Designing a Minibinder for the VRR-NUC Domain-Containing Protein from Brevundimonas

The target is the VRR-NUC domain-containing protein from Brevundimonas, whose sequence here may be one domain of the whole: MTEDALQKLVVRFLKIAAPNLVFYHPANGGFRNVKEAAKLKAMGVKAGVADLAVVLPDLRAAFIELKTATGRINANQAEFQSTCDRLGIPYAVCRSVDDVAATLTGWGVPLRARSPE

The starting minibinder, which is the first "best design so far": SEEFEFPSPESERRRELKKEVVKPGQKFLAALTELLYLLEKLEKVRDDDDDDDDPDEDDELEAAIEKQAKNYRKARESFRRARKRLAQ

Backbone model:
């Protein structure tokens, strides 16, 4: 499974299990954002930014980096994680939808009961 | 579940208020993300060496941080107001 496929599954999961959760994709512009991404890279912006940002129930921001089972955090991602850690901003690496669910639960995000499917 | 409920005026109002929270919340997250990046960049500039960059680059970065901090606070307040409307 690719990281893109995992991200799509996670977004679908959030819409079903946490319909009131506000989330945002800081680093994932679509193809329509290619010019802006190139400009930001030239300025040194956004290297290592997490794949997903969410608002917790206490209105704090939190970040989730999505990786495949064998994917590793690169140096830019580790720097962003370190900045979050220093500022007390929750940051987690998740490798599955189950990881995301456990992380959100641990952060106090209520998850809806779901019909079996 | 296969149960379907017809919308009531109160149910539709709450659905609209929930929609009104999404954009301000996303702007809040985006503004924070940008501010964090700028703060990280400033920390790198200061950690490399005290004469590595000219003073103009540090001043420009600090000015960008101040502007982004204002944007962040504005987005945060707009989000909190939208949340407050939903909670009443």
């Amino acid at each position: 499974m690719t990281e893109d496929a995992l991200q799509k599954l996670v977004v679908r999961f959030l819409k079903i299990a946490a319909p009131n959760l506000v989330f945002y994709h800081p680093a994932n512009g679509g193809f329509r954002n290619v010019k802006e991404a190139a400009k930001l890279k030239a300025m040194g912006v956004k290297a290592g930014v997490a794949d997903l940002a969410v608002v917790l129930p206490d209105l704090r921001a939190a970040f989730i980096e999505l990786k495949t089972a064998t994917g590793r955090i690169n140096a830019n991602q580790a720097e962003f994680q370190s900045t979050c850690d220093r500022l007390g901003i929750p940051y987690a690496v998740c490798r599955s939808v189950d990881d995301v669910a456990a992380t959100l639960t641990g952060w106090g995000v209520p998850l809806r009961a779901r019909s079996p499917e | 579940s296969e149960e379907f409920e017809f919308p009531s005026p109160e149910s539709e109002r709450r659905r609209e208020l929930k929609k009104e929270v999404v954009k301000p919340g996303q702007k809040f997250l985006a503004a924070l993300t940008e501010l964090l990046y700028l703060l990280e960049k400033l920390e790198k500039v200061r950690d490399d060496d005290d004469d590595d960059d000219d003073p103009d680059e540090d001043d420009e970065l600090e000015a960008a941080i101040e502007k982004q901090a204002k944007n962040y606070r504005k987005a945060r307040e707009s989000f909190r107001r939208a949340r407050k409307r939903l909670a009443q």

All the structures and binding outcomes below are computational predictions, not measurements, and they would need experiments to confirm them.

1. Q: Three replacements go into the first helix of the binder together: Lys18 to Arg, Val21 to Ile and Leu36 to Glu. How does the new design compare with the starting one?

A: It is far less likely to bind, by the model, so the starting design stays the best so far. Before the change, the binder's Leu36 lies against Phe63, Phe80 and Ile89 of the target, while Lys18 and Val21 only graze Asn20 and Val22. Afterwards the model finds no dependable placement for the binder, so no new contacts can be read. A likely contributor is Glu36, which brings a negative charge to a greasy patch, but the trial does not separate the three replacements.

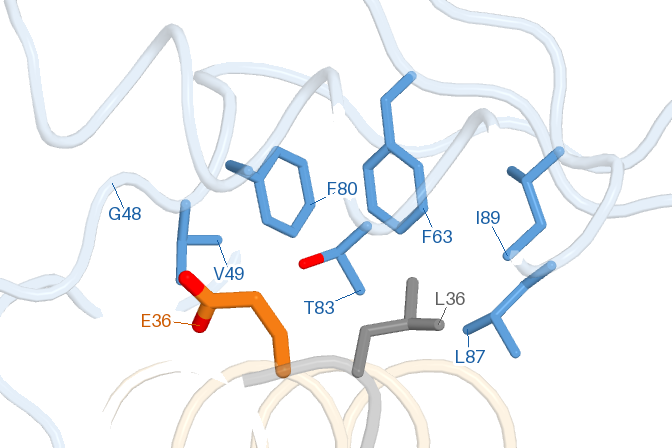
Leu36 to Glu on the binder, with the old side chain in gray, the new one in orange and target residues including Phe63, Phe80 and Ile89 in blue. These views use one predicted model apiece and draw its polar contacts as dashes; some don't hold up in repeat predictions, and the text doesn't count them.

2. Q: Thr33, in the middle of the binder's first helix, faces the target. What does a single replacement, Thr33 to Phe, do?

A: The calculation strongly disfavors it, and the best design so far is unchanged. Thr33 is a small side chain resting on the target's Pro26 and Val49. With Phe33 the predicted complex loses its definite arrangement. Since nothing else changes, the loss belongs to this replacement, and the probable reason is size: the ring needs more room than threonine takes.

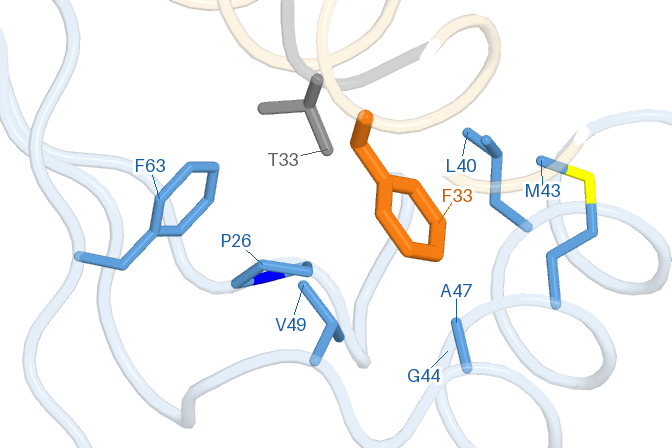
Thr33 to Phe on the binder, shown near target residues including Pro26, Val49 and Phe63.

3. Q: This trial combines Ser1 to Arg, in the loose start of the chain, with Ala30 to Phe and Leu36 to Trp, both in the first helix. Does the trio help?

A: No; it is predicted to weaken binding greatly, and the best design so far is kept. Ser1 has no steady contact with the target. Ala30 sits on the target's Tyr24, and Leu36 on Phe63, Phe80 and Ile89. None of these contacts can be traced in the new model, which settles on no reliable pose. Two small or medium side chains become bulky aromatic ones, so crowding is a reasonable suspicion, though the share of each replacement is unknown.

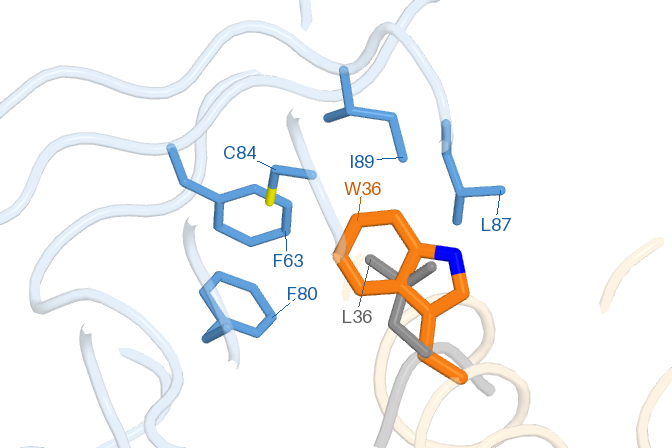
Leu36 to Trp on the binder, shown near target residues including Phe63, Phe80 and Ile89.

4. Q: Ser1 to Thr, Lys44 to Ser and Phe79 to Val are made together. Lys44 is late in the first helix and Phe79 is in the second. What happens?

A: The design is less likely to bind, by the model, though the drop is smaller than in the trials above; it is not carried forward. Lys44 starts with a salt bridge to the target's Glu79, and Ser44 has no steady contact at all. Phe79 lies on the target's Val55 and Leu59, whereas Val79 reaches only Leu59. The binder's Phe28 gains contact with Leu59 and Arg60, and its Leu32 with Ile89, but Leu29 lets go of Val22. The lost charge pairing probably costs something, yet the shorter side chain at 79 could matter as much.

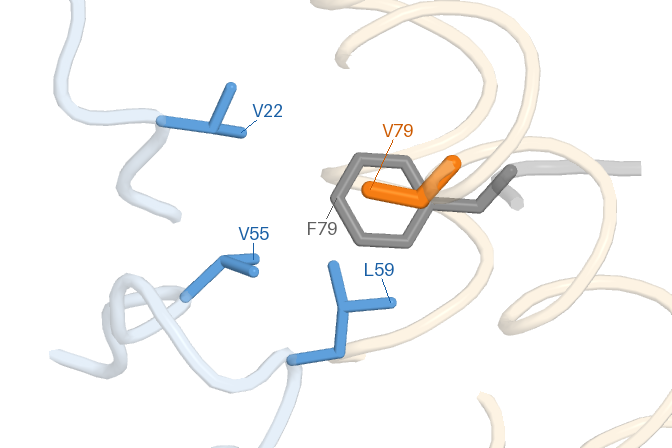
Phe79 to Val on the binder, shown near the target's Val22, Val55 and Leu59.

5. Q: Leu29 to Met and Ala30 to Val, neighbors in the first helix, are joined by Arg83 to Ile in the second. Is this set an improvement?

A: The calculation disfavors it heavily, leaving the best design so far as it was. Leu29 touches more of the target than any other residue in the starting interface: Val22, Phe23, Tyr24, Ala53, Val54, Val55 and Ala61. Ala30 meets Tyr24, and Arg83 lies along Leu59. After the replacements the model gives no trustworthy pose. All three new side chains are greasy, so polarity alone is a poor explanation; altered shape at the crowded position 29 is one possibility, but the trial cannot single it out.

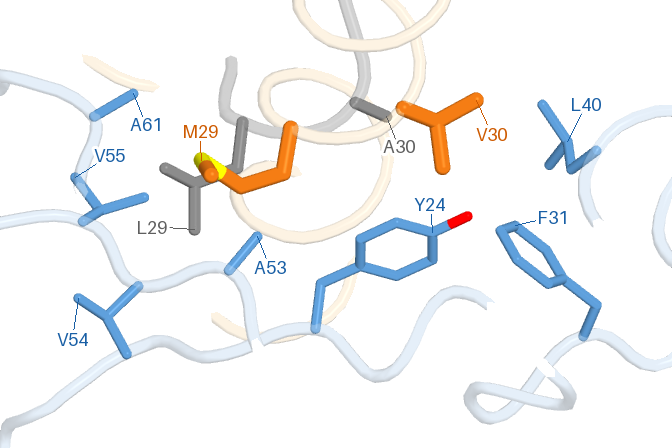
Leu29 to Met and Ala30 to Val on the binder, shown near target residues including Tyr24, Val54, Val55 and Ala61.

6. Q: Phe79 in the second helix is replaced alone, Phe79 to Tyr. What does adding one hydroxyl group do?

A: It is predicted to weaken binding, by a plain rather than a drastic margin, and it is not kept. Phe79 rests on the target's Val55 and Leu59, and with Tyr79 the modelled pose is no longer dependable. Tyrosine is almost the same size and shape as phenylalanine, so the likely trouble is its polar hydroxyl beside two greasy residues.

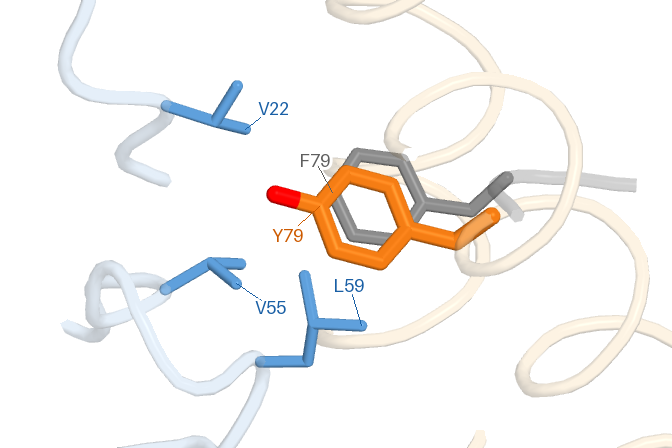
Phe79 to Tyr on the binder, shown near the target's Val22, Val55 and Leu59.

7. Q: Three first-helix replacements are tried at once: Gly25 to Met, Phe28 to Asp and Lys41 to Trp. Where does the design end up?

A: Far behind the best design so far, which remains in place; the model rates this version much less likely to bind. Gly25 only brushes the target's Val22. Phe28 packs against Val55, and Lys41 hydrogen-bonds to the backbone of Met43. The new model offers no settled interface. Asp28 puts a charge where a greasy ring met a greasy valine, which probably hurts, but the other two replacements may share the blame.

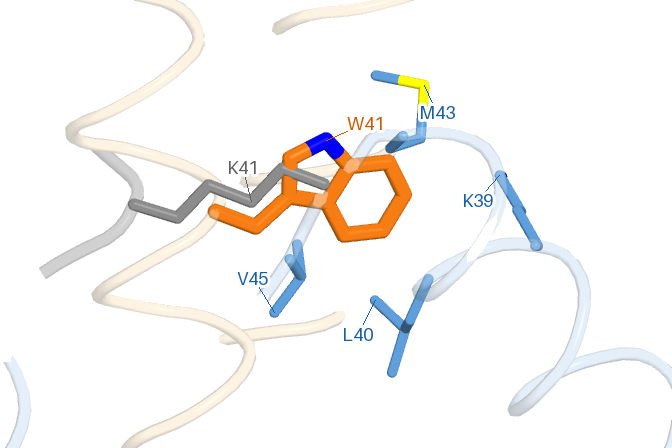
Lys41 to Trp on the binder, shown near the target's Lys39, Leu40, Met43 and Val45.

8. Q: Val22 to Tyr, Thr33 to Pro and Lys44 to Tyr, all in the first helix, are combined. How do they fare?

A: Together they are strongly disfavored by the calculation, and none is carried forward. The binder's Val22 barely meets the target's own Val22. Thr33 sits on Pro26 and Val49, and Lys44 pairs its positive charge with Glu79. No firm pose survives the replacements. Proline tends to disrupt the middle of a helix, so Pro33 is a natural suspect, but the trial does not isolate it from the other two.

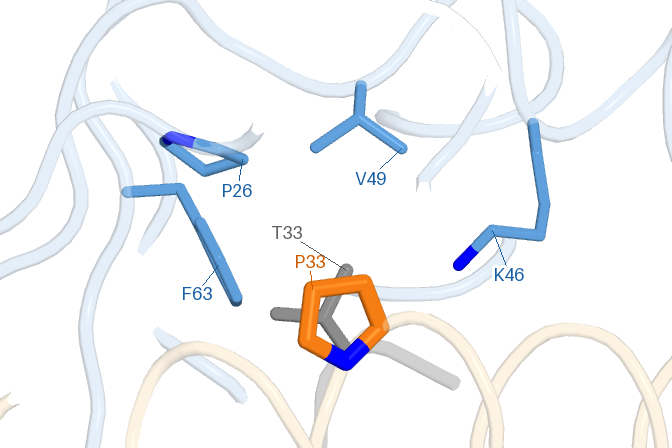
Thr33 to Pro on the binder, shown near the target's Pro26, Lys46, Val49 and Phe63.

9. Q: Position 33 is tested by itself again, this time Thr33 to Trp. Does the largest side chain find a place?

A: It does not, by the model: binding is predicted to be far weaker, and threonine stays. The contacts of Thr33 with the target's Pro26 and Val49 give way to a complex with no reliable arrangement. As with Phe33, the replacement acts alone, and excess bulk is the simplest inference.

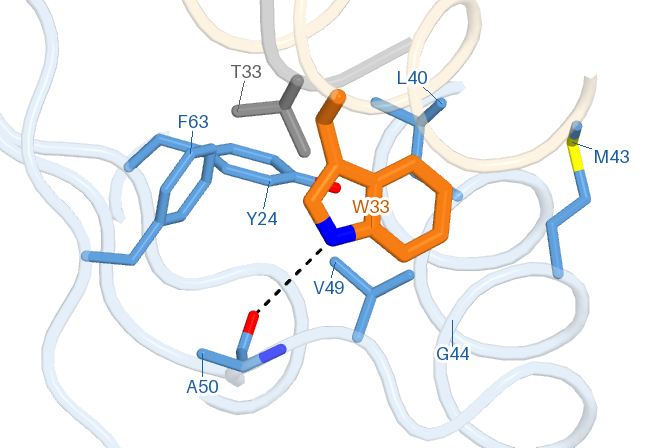
Thr33 to Trp on the binder, shown near target residues including Leu40, Val49 and Phe63.

10. Q: Lys41, toward the end of the first helix, is cut back to almost nothing: Lys41 to Gly. What does the interface make of it?

A: This replacement is predicted to strengthen binding, and the design with Gly41 becomes the best design so far. Lys41 gives up its hydrogen bond to the backbone of the target's Met43, and Gly41 only skims Leu40 and Val45. Meanwhile the binder's Glu34 gains contact with Phe31 and Arg32, including a hydrogen bond to the backbone of Arg32. A negative side chain near a positive one may repay the loss, but the contacts do not show why removing Lys41 brings this about.

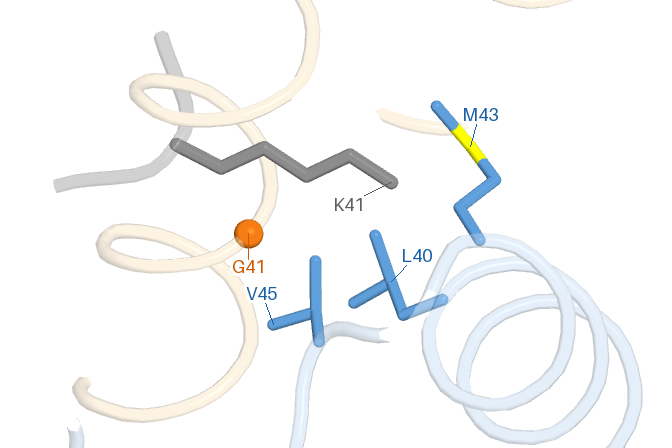
Lys41 to Gly on the binder, shown near the target's Leu40, Met43 and Val45.

11. Q: On the Gly41 design, Val22 to Ser and Leu29 to Val in the first helix are combined with Asp58 to Asn in the second. Is this a step up?

A: The model makes it far less likely to bind, so the Gly41 design stands. Val22 has only a faint contact with the target's Val22, and Asp58 has no steady one. Leu29 covers Phe23, Tyr24, Ala53, Val54, Val55 and Ala61. The new version has no dependable pose. Valine is smaller than leucine and may fill this greasy site less well, but the three replacements are not tested apart.

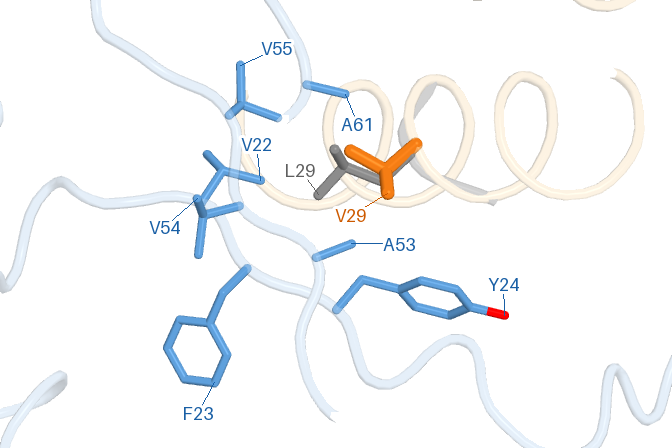
Leu29 to Val on the binder, shown near target residues including Phe23, Tyr24, Val54 and Val55.

12. Q: Phe79 in the second helix is replaced alone once more, now Phe79 to Leu. How does leucine do in the ring's place?

A: It is favored by the calculation, and Leu79 joins Gly41 in the best design so far. Leu79 keeps both of the old contacts, with the target's Val55 and Leu59. Around it, Phe28 reaches Leu59, and Arg83 gains a hydrogen bond to the backbone of Leu56 and contact with Pro57, while Glu40 no longer rests on Glu79. Leucine is greasy like phenylalanine but less bulky, which may suit this site better.

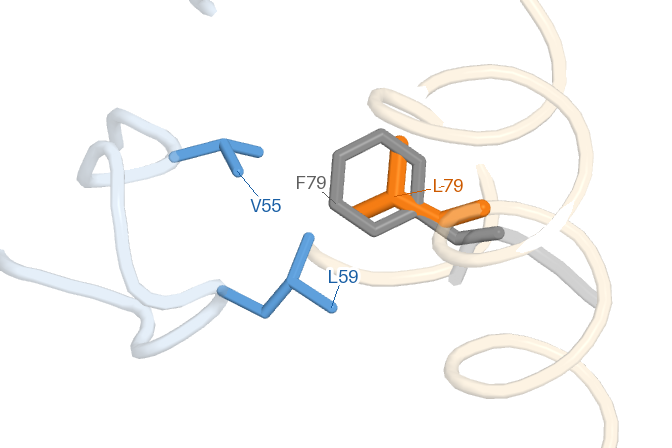
Phe79 to Leu on the binder, shown near the target's Val55 and Leu59.

13. Q: Glu40 to Ile in the first helix, Asp49 to Gly in the loop between helices and Arg76 to His in the second helix are made together. What is the result?

A: The set is more likely to bind, by the model, and all three replacements are carried forward. Glu40 touches the target's Phe80 and Thr83 and hydrogen-bonds to Thr83; Ile40 loses that bond but packs against Glu79, Phe80 and Thr83. Arg76 only grazes Asp58 and Leu59, whereas His76 hydrogen-bonds to the backbone of Leu59. Position 49 has no steady contact before or after. Two gains from the previous step, Phe28 on Leu59 and Arg83 to the backbone of Leu56, disappear. Removing a negative charge from the neighborhood of the target's Glu79 probably helps, but credit cannot be divided.

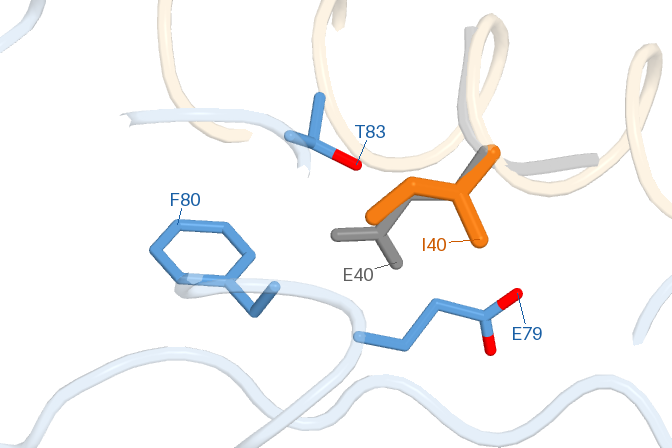
Glu40 to Ile on the binder, shown near the target's Glu79, Phe80 and Thr83.

14. Q: Ser11, early in the first helix, is replaced alone: Ser11 to Gly. Does it register?

A: Hardly; predicted binding is about the same, and the best design so far keeps Ser11. Neither serine nor glycine has a steady contact with the target here, which fits the flat result.

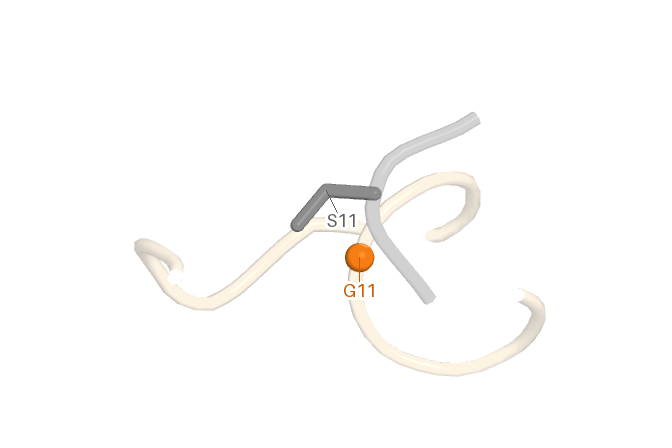
Ser11 to Gly on the binder, with no target residue close enough to be drawn.

15. Q: Tyr37, in the first helix, is replaced alone: Tyr37 to Val. What does trading a large aromatic side chain for a small one do?

A: The calculation neither favors nor disfavors it to any real extent, and Tyr37 stays. Tyr37 touches the target's Phe31, Ala37, Leu40, Val45 and Ala47 and hydrogen-bonds to the backbone of Val45. Val37 keeps only Phe31 and Ala47, although the binder's Leu38 now meets Phe31 too. So many lost contacts might be expected to cost more, and the contacts alone do not explain why they don't.

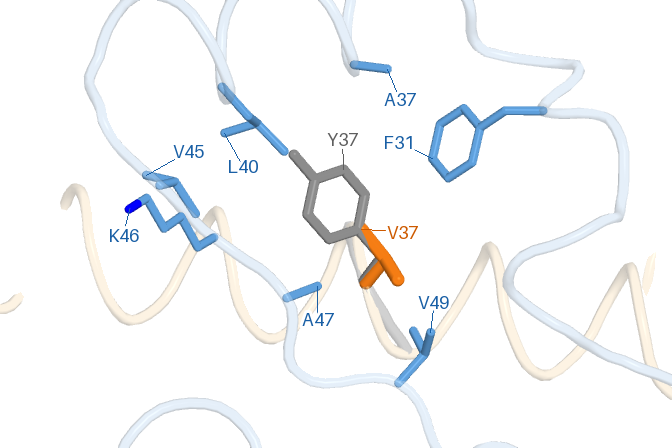
Tyr37 to Val on the binder, shown near target residues including Phe31, Leu40, Val45 and Ala47.

16. Q: Three first-helix replacements come together: Leu32 to Phe, Glu34 to His and Ile40 to Glu. How does this version compare?

A: It is predicted to weaken binding, and it is set aside. Phe32 keeps the target's Phe63 and Ile89 and adds Ala61. Glu34 has contacts with Phe31, Arg32 and Asn33, with hydrogen bonds to the latter two; His34 holds only Phe31 and a hydrogen bond to Glu36. Glu40 hydrogen-bonds to Thr83 but loses the packing of Ile40 and sits near Glu79. Elsewhere, Leu61 gains Met43 and Gln68 loses its hydrogen bond to Asn33. Like charges at Glu40 and Glu79 probably count against the design, but the loss of Glu34 may as well.

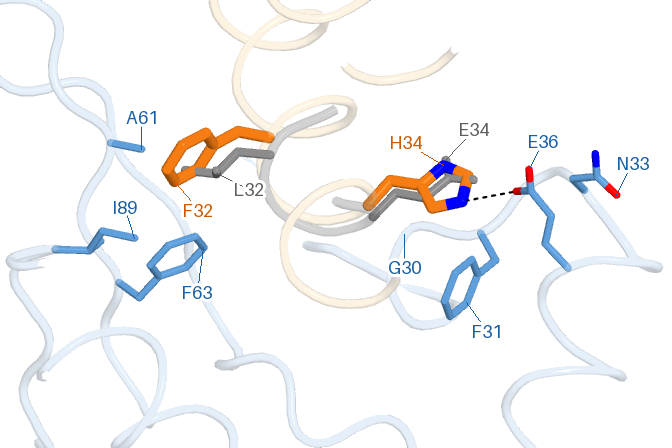
Glu34 to His and Leu32 to Phe on the binder, shown near target residues including Phe31, Asn33, Glu36 and Phe63.

The best design overall is the one from trial 13, carrying Gly41, Leu79, Ile40, Gly49 and His76, and the model rates it far more likely to bind than the starting design: SEEFEFPSPESERRRELKKEVVKPGQKFLAALTELLYLLIGLEKVRDDGDDDDDPDEDDELEAAIEKQAKNYRKAHESLRRARKRLAQ

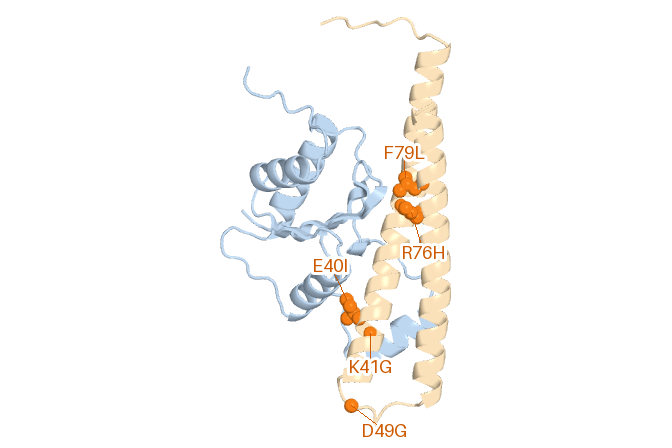
The whole final complex, with the target in pale blue, the binder in pale orange and the side chains that differ from the start as orange spheres.

What does this target want from a binder? The predictions favor a first helix with a greasy face. Leu29 covers the target's Phe23, Tyr24, Val54 and Val55, while Leu32 and Leu36 meet Phe63 and Ile89. Every design that alters Leu29 or Leu36 fares far worse, though always with other replacements present. Position 33 gives a cleaner lesson: keep the small threonine, because Phe and Trp are each strongly disfavored alone, and Pro is disfavored in company.

In the second helix, position 79 favors leucine against Val55 and Leu59. Tyrosine is disfavored alone, and valine is disfavored as part of a set. At position 41, glycine is favored over lysine, even at the cost of a hydrogen bond.

Charge needs matching to its surroundings. The predictions suggest keeping Lys44 opposite the target's Glu79 and Glu34 beside Arg32 and Asn33, though neither is tested alone. Glu43, which pairs with Arg86, is never varied. At position 40, near Glu79, greasy isoleucine looks better than glutamate, again only from combined trials. His76 is a promising partner for the backbone of Leu59, with the same caution.

What to avoid, by these predictions, is bulk at position 33, and probably charge on the greasy face. Positions 11 and 37 tolerate the single replacements tried, so they may offer room for other design needs.